The starting design was an 85-residue minibinder that sat against a DUF600 family protein from Hymenobacteraceae, pairing its first strand with a target strand and laying its second helix across the neighbouring surface. The complexes here were all modelled, so structures and binding outcomes alike are predictions, not measurements.

Target sequence: MSPKVKGDIEKLIGYSIDFAETLLLGSGEYYPFGSKISSSGELTPLSYFDEEEFPESQKIINGLTSVFEDALNKKEVRAYCIAYDVRVKNEKYDAATDALLLSIKHEDVEGRLTYYYPYELGNNKKLEFLEPWGEHEN

Starting binder: QLSEEEEERIEREVDEEMEKIEEEFEKKKDEKTAVILEFPPGKDGDDPGIRFKLLPSDSSLDLRVMLRRIRWAIAQFLVWMRLRR

Predicted structure:
């Protein structure tokens, strides 16, 4: 992975974790959000809204995906990230665990990179991120 | 933690951005519309550089709900910007 690609991915991850932390500490939840790297390497946060009263997360994810894929095809951006909340199975516990999912595409990487940042948000405790992992989907 | 003065400043900045967005929606109130908010990095300074784009949408129109969500998102982004300093 080239230094340019690695740097772009690190910017996307860094922003997404920081912003998710702000939302979780503020309200305890968040709708999906996005970020992109321009062709010149500039990171721009981005959010999508439609006029549904109770939007499903998948609809917001689809809206972000449509906008980002169009921008990627036109070479207006070279990478993007869609961040959203999921529940994952944790081998250490019987119950599912909340996790921040980061779905990343880069123009120079074939396929999609997915990173999972499990977290705990206690009643009187600070937010704690647990051990993360990633997947590469060709 | 944000000071009371910083929180009041954020509230004013949010009001200013929402006024711009609401004006654009007055022009399109009969059209199904989605909104993209972009928060480009500003220079070191007070200008957040928030931008928005209106897109066609297949969703039903509940403008009041969408504007509340937009306002909240702008506020959270401005909080995030201040806490990074």
């Amino acid at each position: 992975m080239s230094p340019k690609v690695k740097g772009d991915i690190e910017k996307l991850i860094g922003y997404s974790i920081d912003f998710a932390e702000t939302l979780l500490l503020g309200s305890g939840e968040y709708y999906p959000f996005g970020s992109k790297i321009s062709s010149s390497g500039e990171l721009t946060p981005l959010s999508y809204f439609d006029e549904e009263e109770f939007p499903e997360s998948q609809k917001i994810i689809n809206g972000l995906t449509s906008v980002f894929e169009d921008a990627l095809n036109k070479k207006e951006v070279r990478a993007y990230c869609i961040a959203y909340d999921v529940r994952v199975k944790n081998e250490k516990y019987d119950a599912a665990t909340d996790a921040l999912l980061l779905s990343i595409k880069h123009e120079d990487v074939e396929g999609r990179l997915t990173y999972y940042y499990p977290y705990e948000l206690g009643n009187n405790k600070k937010l704690e991120f647990l051990e993360p992992w990633g997947e590469h989907e060709n | 933690q944000l000071s009371e003065e910083e929180e009041e400043r954020i509230e004013r900045e949010v009001d200013e951005e929402m006024e711009k967005i609401e004006e654009e929606f007055e022009k399109k109130k009969d059209e199904k519309t989605a909104v993209i908010l972009e928060f480009p990095p500003g220079k070191d300074g007070d200008d957040p550089g928030i931008r928005f784009k209106l897109l066609p949408s297949d969703s039903s129109l509940d403008l009041r709900v969408m504007l509340r969500r937009i306002r909240w998102a702008i506020a959270q982004f401005l909080v995030w910007m201040r806490l990074r300093r």

Binder V35, L37 and F39 made backbone hydrogen bonds with target F49, S47 and P45, respectively. Binder L37, M66, R69, I70 and A73 gathered around target F49, while the loop leading into the second helix faced an acidic target loop, D50 to E53. Farther along, binder F77 and W80 met the target helix carrying F19. Each mutant was built on the best design so far, which I'll call the baseline, and compared with it. All swaps were in the binder.

Predicted engagement of the target by the D62A/I70V mutant waned. A62 rested against target E51, which the aspartate had only grazed, and V70 still touched target F49, but binder W72 lost target L23 and S27. The smaller valine may have supported the helix less well, though neither swap was tested alone.

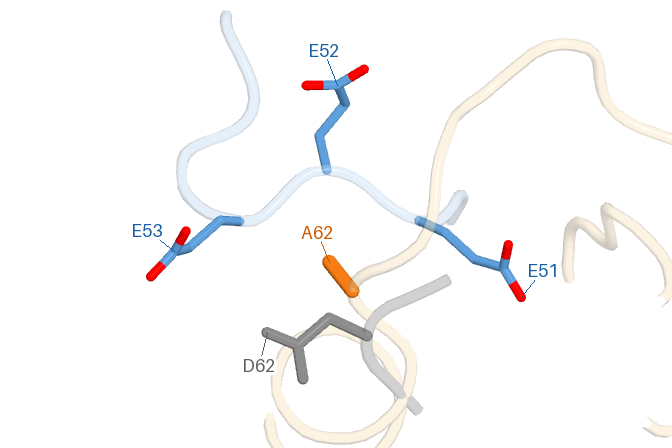
D62A near target E51, E52 and E53, with the old side chain gray, the new one orange and target residues blue. In every panel, a dashed line is a polar contact in that particular model; some don't hold up in repeat predictions, and the text doesn't count them.

Predicted affinity for the F77I mutant went down. Isoleucine kept this helix position's contacts with target F19 and P45 and added Y15, but binder W72 lost target S27 and binder W80 lost target T22. Trading a flat ring for a branched side chain may have changed how the helix settled.

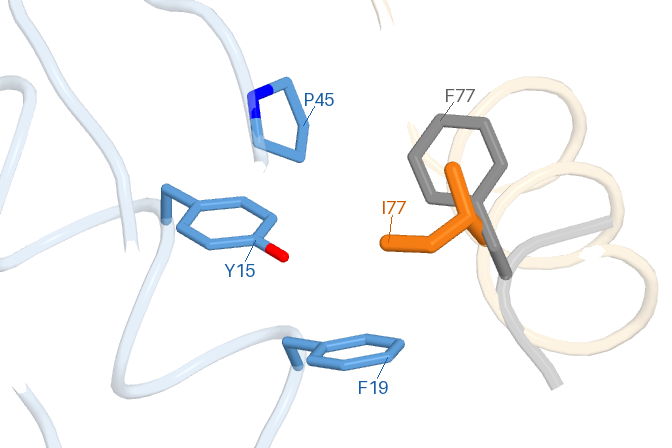
F77I beside target Y15, F19 and P45.

The thing to know about F77Y/V79A is that it weakened the modelled interaction. Tyrosine met target F19 and P45 as phenylalanine had, while A79 gave up a faint contact with target T22. Burying a hydroxyl in a nonpolar spot could have been costly, but so could trimming the valine.

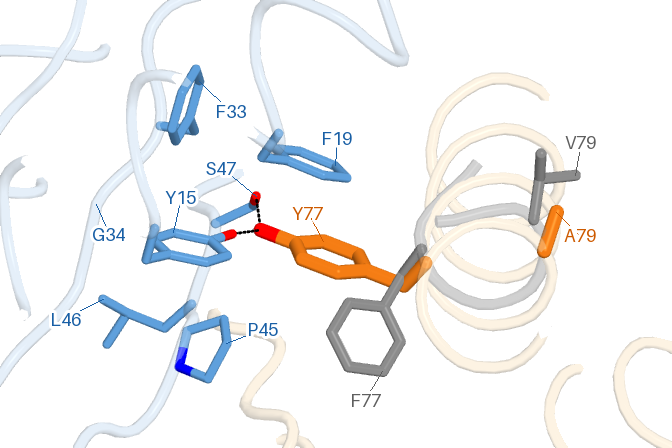
F77Y and V79A, with target residues including Y15, F19 and P45.

With I36L and W80R made together, recognition of the target was predicted to deteriorate. On the strand, L36 held target L46 and V67 but lost Y48. On the helix, R80 formed a salt bridge with target D18 and stayed against F19, but let go of Y15 and T22. The new charge pair apparently did not cover the combined losses.

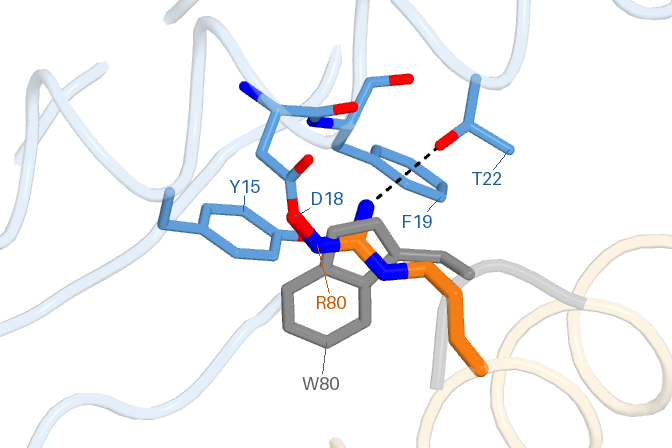
W80R facing target Y15, D18, F19 and T22.

For R84H, the result was near parity in predicted affinity, and the swap was not kept. The arginine, near the binder's C-terminus, had no consistent partner, whereas histidine leaned on target D18. Elsewhere, binder S59 lost its hydrogen bond to target D50, so small changes may have cancelled.

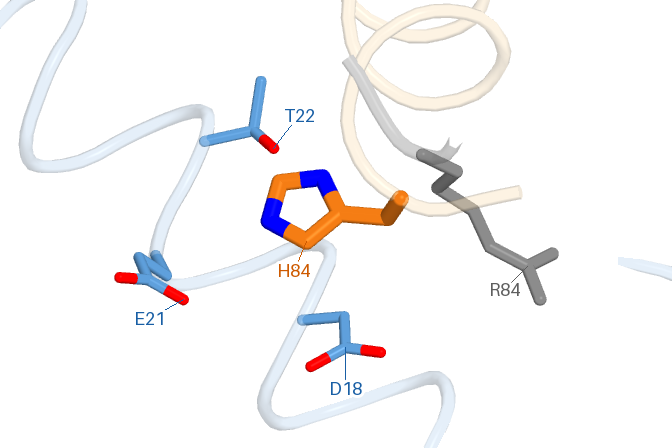
R84H near target D18, E21 and T22.

Modelled engagement by the E38V/P41E mutant fell off. V38 still lay against target L46 but could not replace the glutamate's salt bridge to target K36. In the following loop, P41 had rested on target E42, while E41 only brushed target L43. Either lost contact could have mattered.

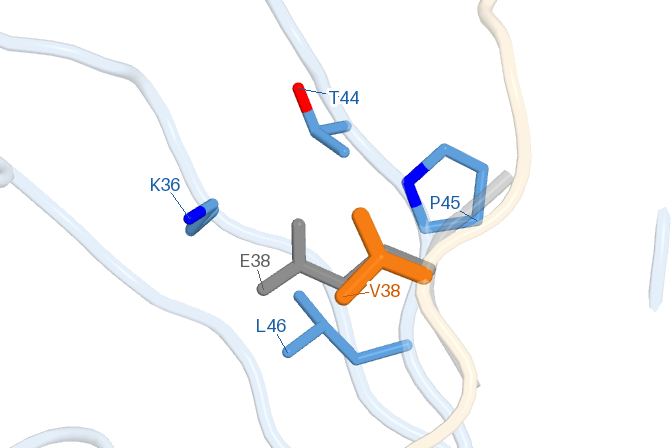
E38V alongside target K36, T44, P45 and L46.

Predicted affinity for M66K/I70W dropped sharply. Both original residues touched target F49, and M66 also reached target D50 and E51. The mutant could not be placed reliably, leaving no new contacts to interpret. My guess is that a charge and a bulky ring together disrupted the snug fit around that phenylalanine.

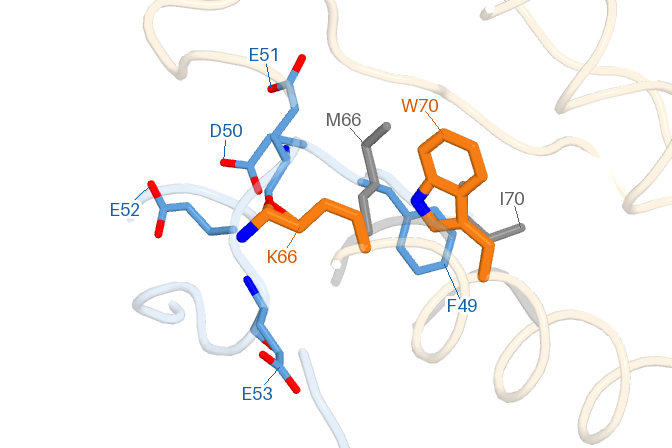
M66K and I70W, with target F49 and the D50 to E53 loop.

The main point about F39T is that it greatly weakened the predicted interaction. F39, just past the first strand, had both lain against target P45 and hydrogen-bonded to its backbone. No dependable binding arrangement emerged with threonine. Since threonine can make the same backbone bond, the missing ring is a likely cause: aromatic faces stack well on proline.

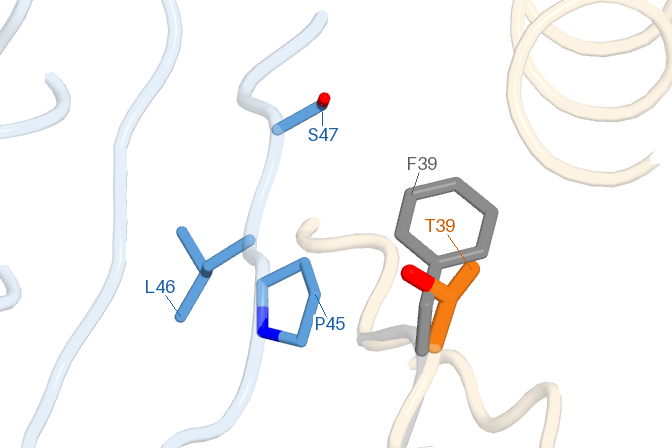
F39T with target P45, L46 and S47.

Once T33V and V65A were made, predicted recognition improved, and this mutant became the baseline. Position 33 on the strand still only skimmed target E51, and position 65 on the helix still touched target E53, so the contacts don't explain the gain. Valine suits strands and alanine suits helices, so either swap may have steadied the binder's own fold.

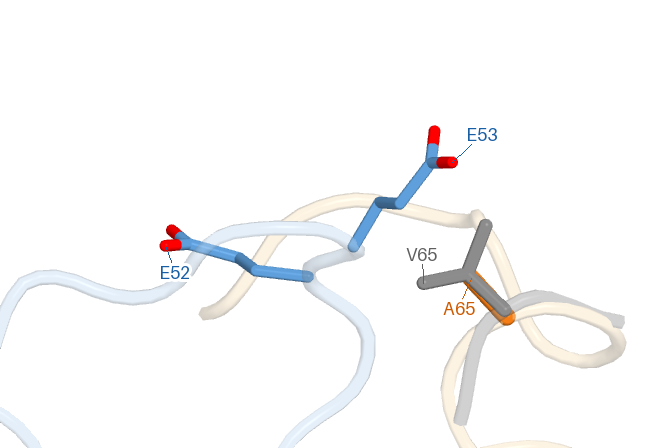
V65A next to target E52 and E53.

E38F led to a loss of predicted affinity. The ring contacted target T44 as well as L46, but the salt bridge to target K36 disappeared. The earlier valine mutant had lost that bridge too, suggesting that the negative charge was worth more here than nonpolar surface.

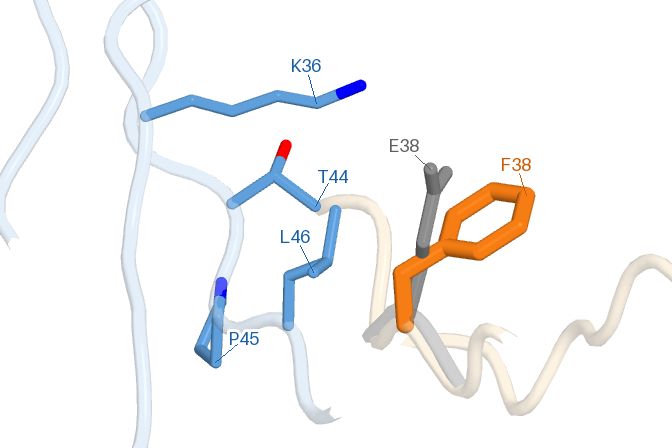
E38F alongside target K36, T44, P45 and L46.

Computed engagement by the L63R mutant intensified, and the swap was carried forward. Leucine, at the start of the second helix, had hardly reached target E51. Arginine lay along that glutamate and formed a salt bridge with it. A long, positive side chain is a natural match for this acidic loop, which probably explains the gain.

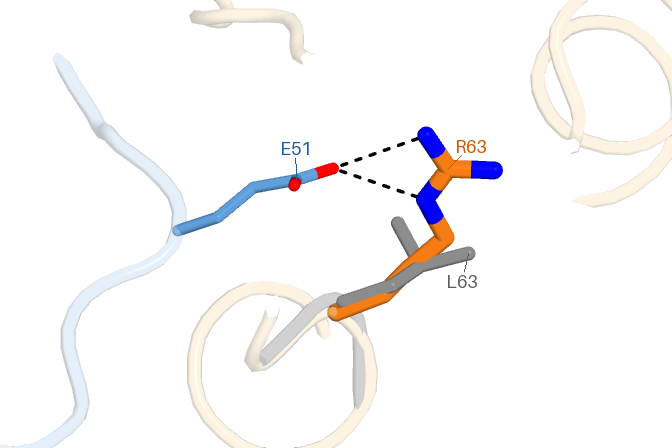
L63R facing target E51.

Expected affinity for S59A/D62A declined. Both loop alanines contacted the target's acidic stretch, and A62 kept the backbone bond to target E51 that D62 had by now acquired, while removing a negative charge near target E53. However, A59 lost the serine's hydrogen bonds to target D50 and K59, and binder R69 lost a salt bridge to target D50. Those polar losses may together have outweighed the relief from repulsion.

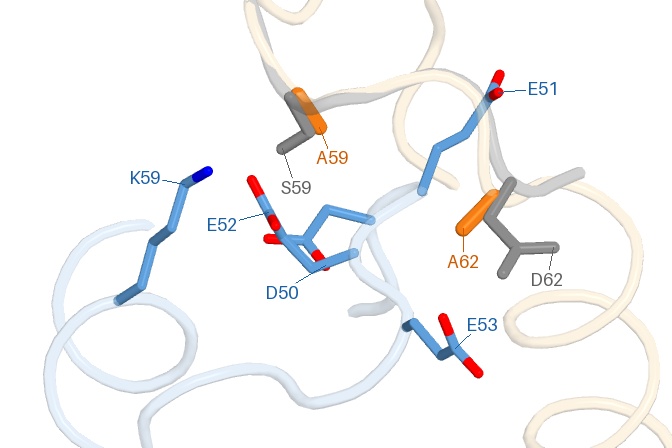
S59A and D62A by target D50 to E53 and K59.

What to know about S59A/S60P is that it left the predicted interaction about where it was, so the baseline stood. A59 again lacked the serine's hydrogen bonds, while P60 settled against target E52, which S60 had only grazed. Either those bonds were dispensable or proline compensated, perhaps by stiffening the loop.

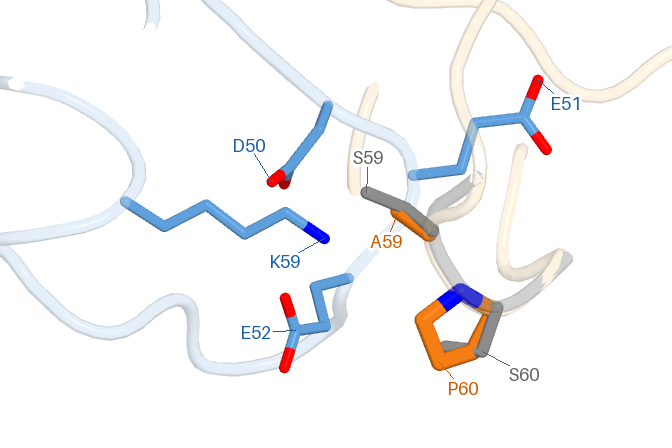
S59A and S60P by target D50, E51, E52 and K59.

With V35I and P40F in place, recognition was predicted to worsen. I35 kept its backbone bond to target F49 and now also pressed against it, and F40 made fuller contact with target T44 than proline had. Meanwhile binder P41 lost target E42, and binder W80 lost a hydrogen bond to target D18. Removing P40 may have loosened its loop, although the swaps weren't separated.

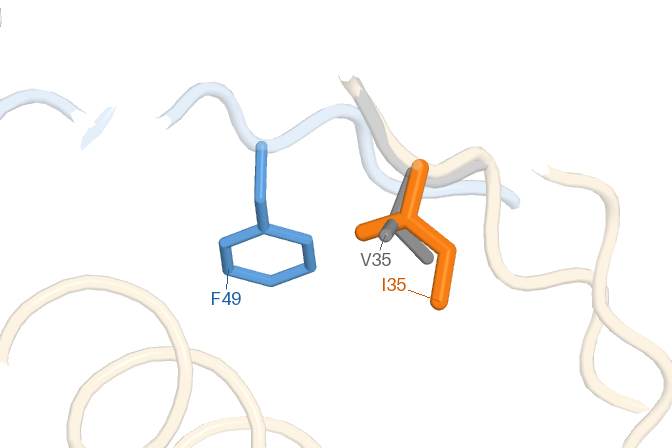
V35I beside target F49.

I74L came out at roughly equal predicted affinity and was not adopted. Neither side chain at this helix position made lasting contact with the target, which fits a conservative swap having little effect.

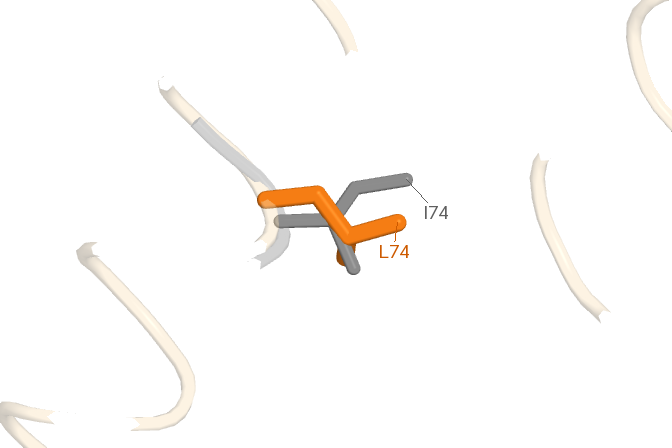
I74L, with no target residue close enough to be drawn.

Predicted engagement by the W80N/R84H mutant strengthened, making it the new baseline. N80 gave up the tryptophan's contacts with target Y15 and D18, but stayed against F19 and T22 and hydrogen-bonded to T22. H84 lay against target D18, with which R84 had by then formed a salt bridge, and hydrogen-bonded to target E21. Binder Q76 also gained target F19. Compact polar residues seemed to suit this partly polar helix face. R84H had been neutral alone, but on an earlier baseline, so neither swap can take sole credit.

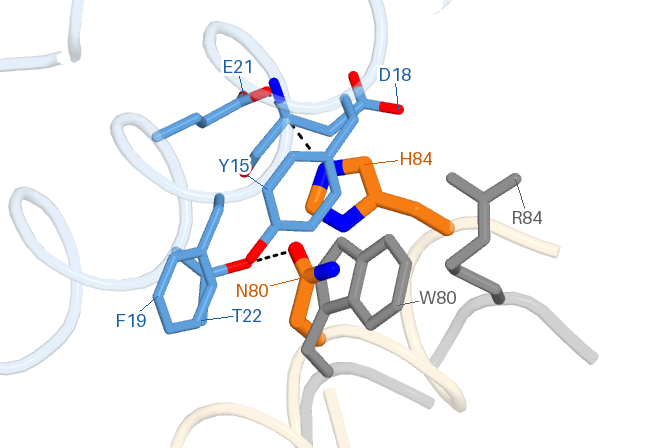
W80N and R84H against target Y15, D18, F19, E21 and T22.

Computed affinity for R69A went down. The arginine had reached from the helix to target F49 and P55, hydrogen-bonded to the backbone of target D50 and E52, and formed a salt bridge with D50. Alanine retained only the F49 contact, and binder L61 lost its backbone bond to target E51. The arginine probably helped hold the two facing loops together.

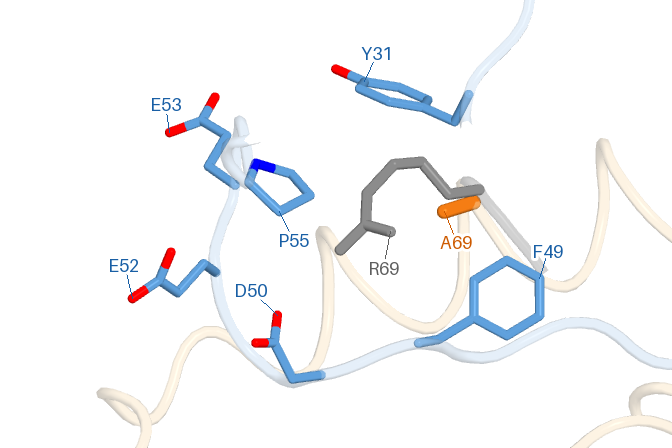
R69A with target Y31, F49, D50, E52, E53 and P55.

The best design overall was therefore the one carrying T33V, L63R, V65A, W80N and R84H. Its predicted binding was far better than that of the starting design, and its interface was modelled with confidence.

Final binder: QLSEEEEERIEREVDEEMEKIEEEFEKKKDEKVAVILEFPPGKDGDDPGIRFKLLPSDSSLDRRAMLRRIRWAIAQFLVNMRLHR

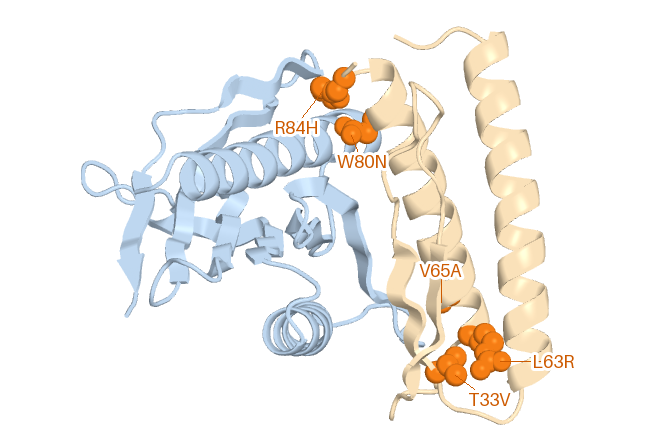
The whole final complex, with the target pale blue, the binder pale orange and side chains that differ from the start as orange spheres.

For this target, the predictions favored a binder that paired its backbone with target P45 to F49 through positions 35, 37 and 39. Along that stretch, the best binder kept isoleucine at 36 against target L46, Y48 and V67, glutamate at 38 for target K36, an aromatic ring at 39 for target P45, and prolines at 40 and 41. Around target F49 it kept nonpolar L37, M66, I70 and A73. The target's acidic loop was best served by arginines at binder 63 and 69, with valine at 33 and alanine at 65 favored as a pair nearby. Toward the target helix, the preference was for phenylalanine at binder 77, plus asparagine at 80 and histidine at 84 together, hydrogen-bonding to target T22 and E21.

The predictions argued most strongly against replacing the ring at binder 39 with threonine, or putting charge and bulk together at 66 and 70. They also disfavored removing the charged side chains at 38 and 69. Extra contact alone was a poor guide, since several mutants touched additional target residues and still lost predicted affinity.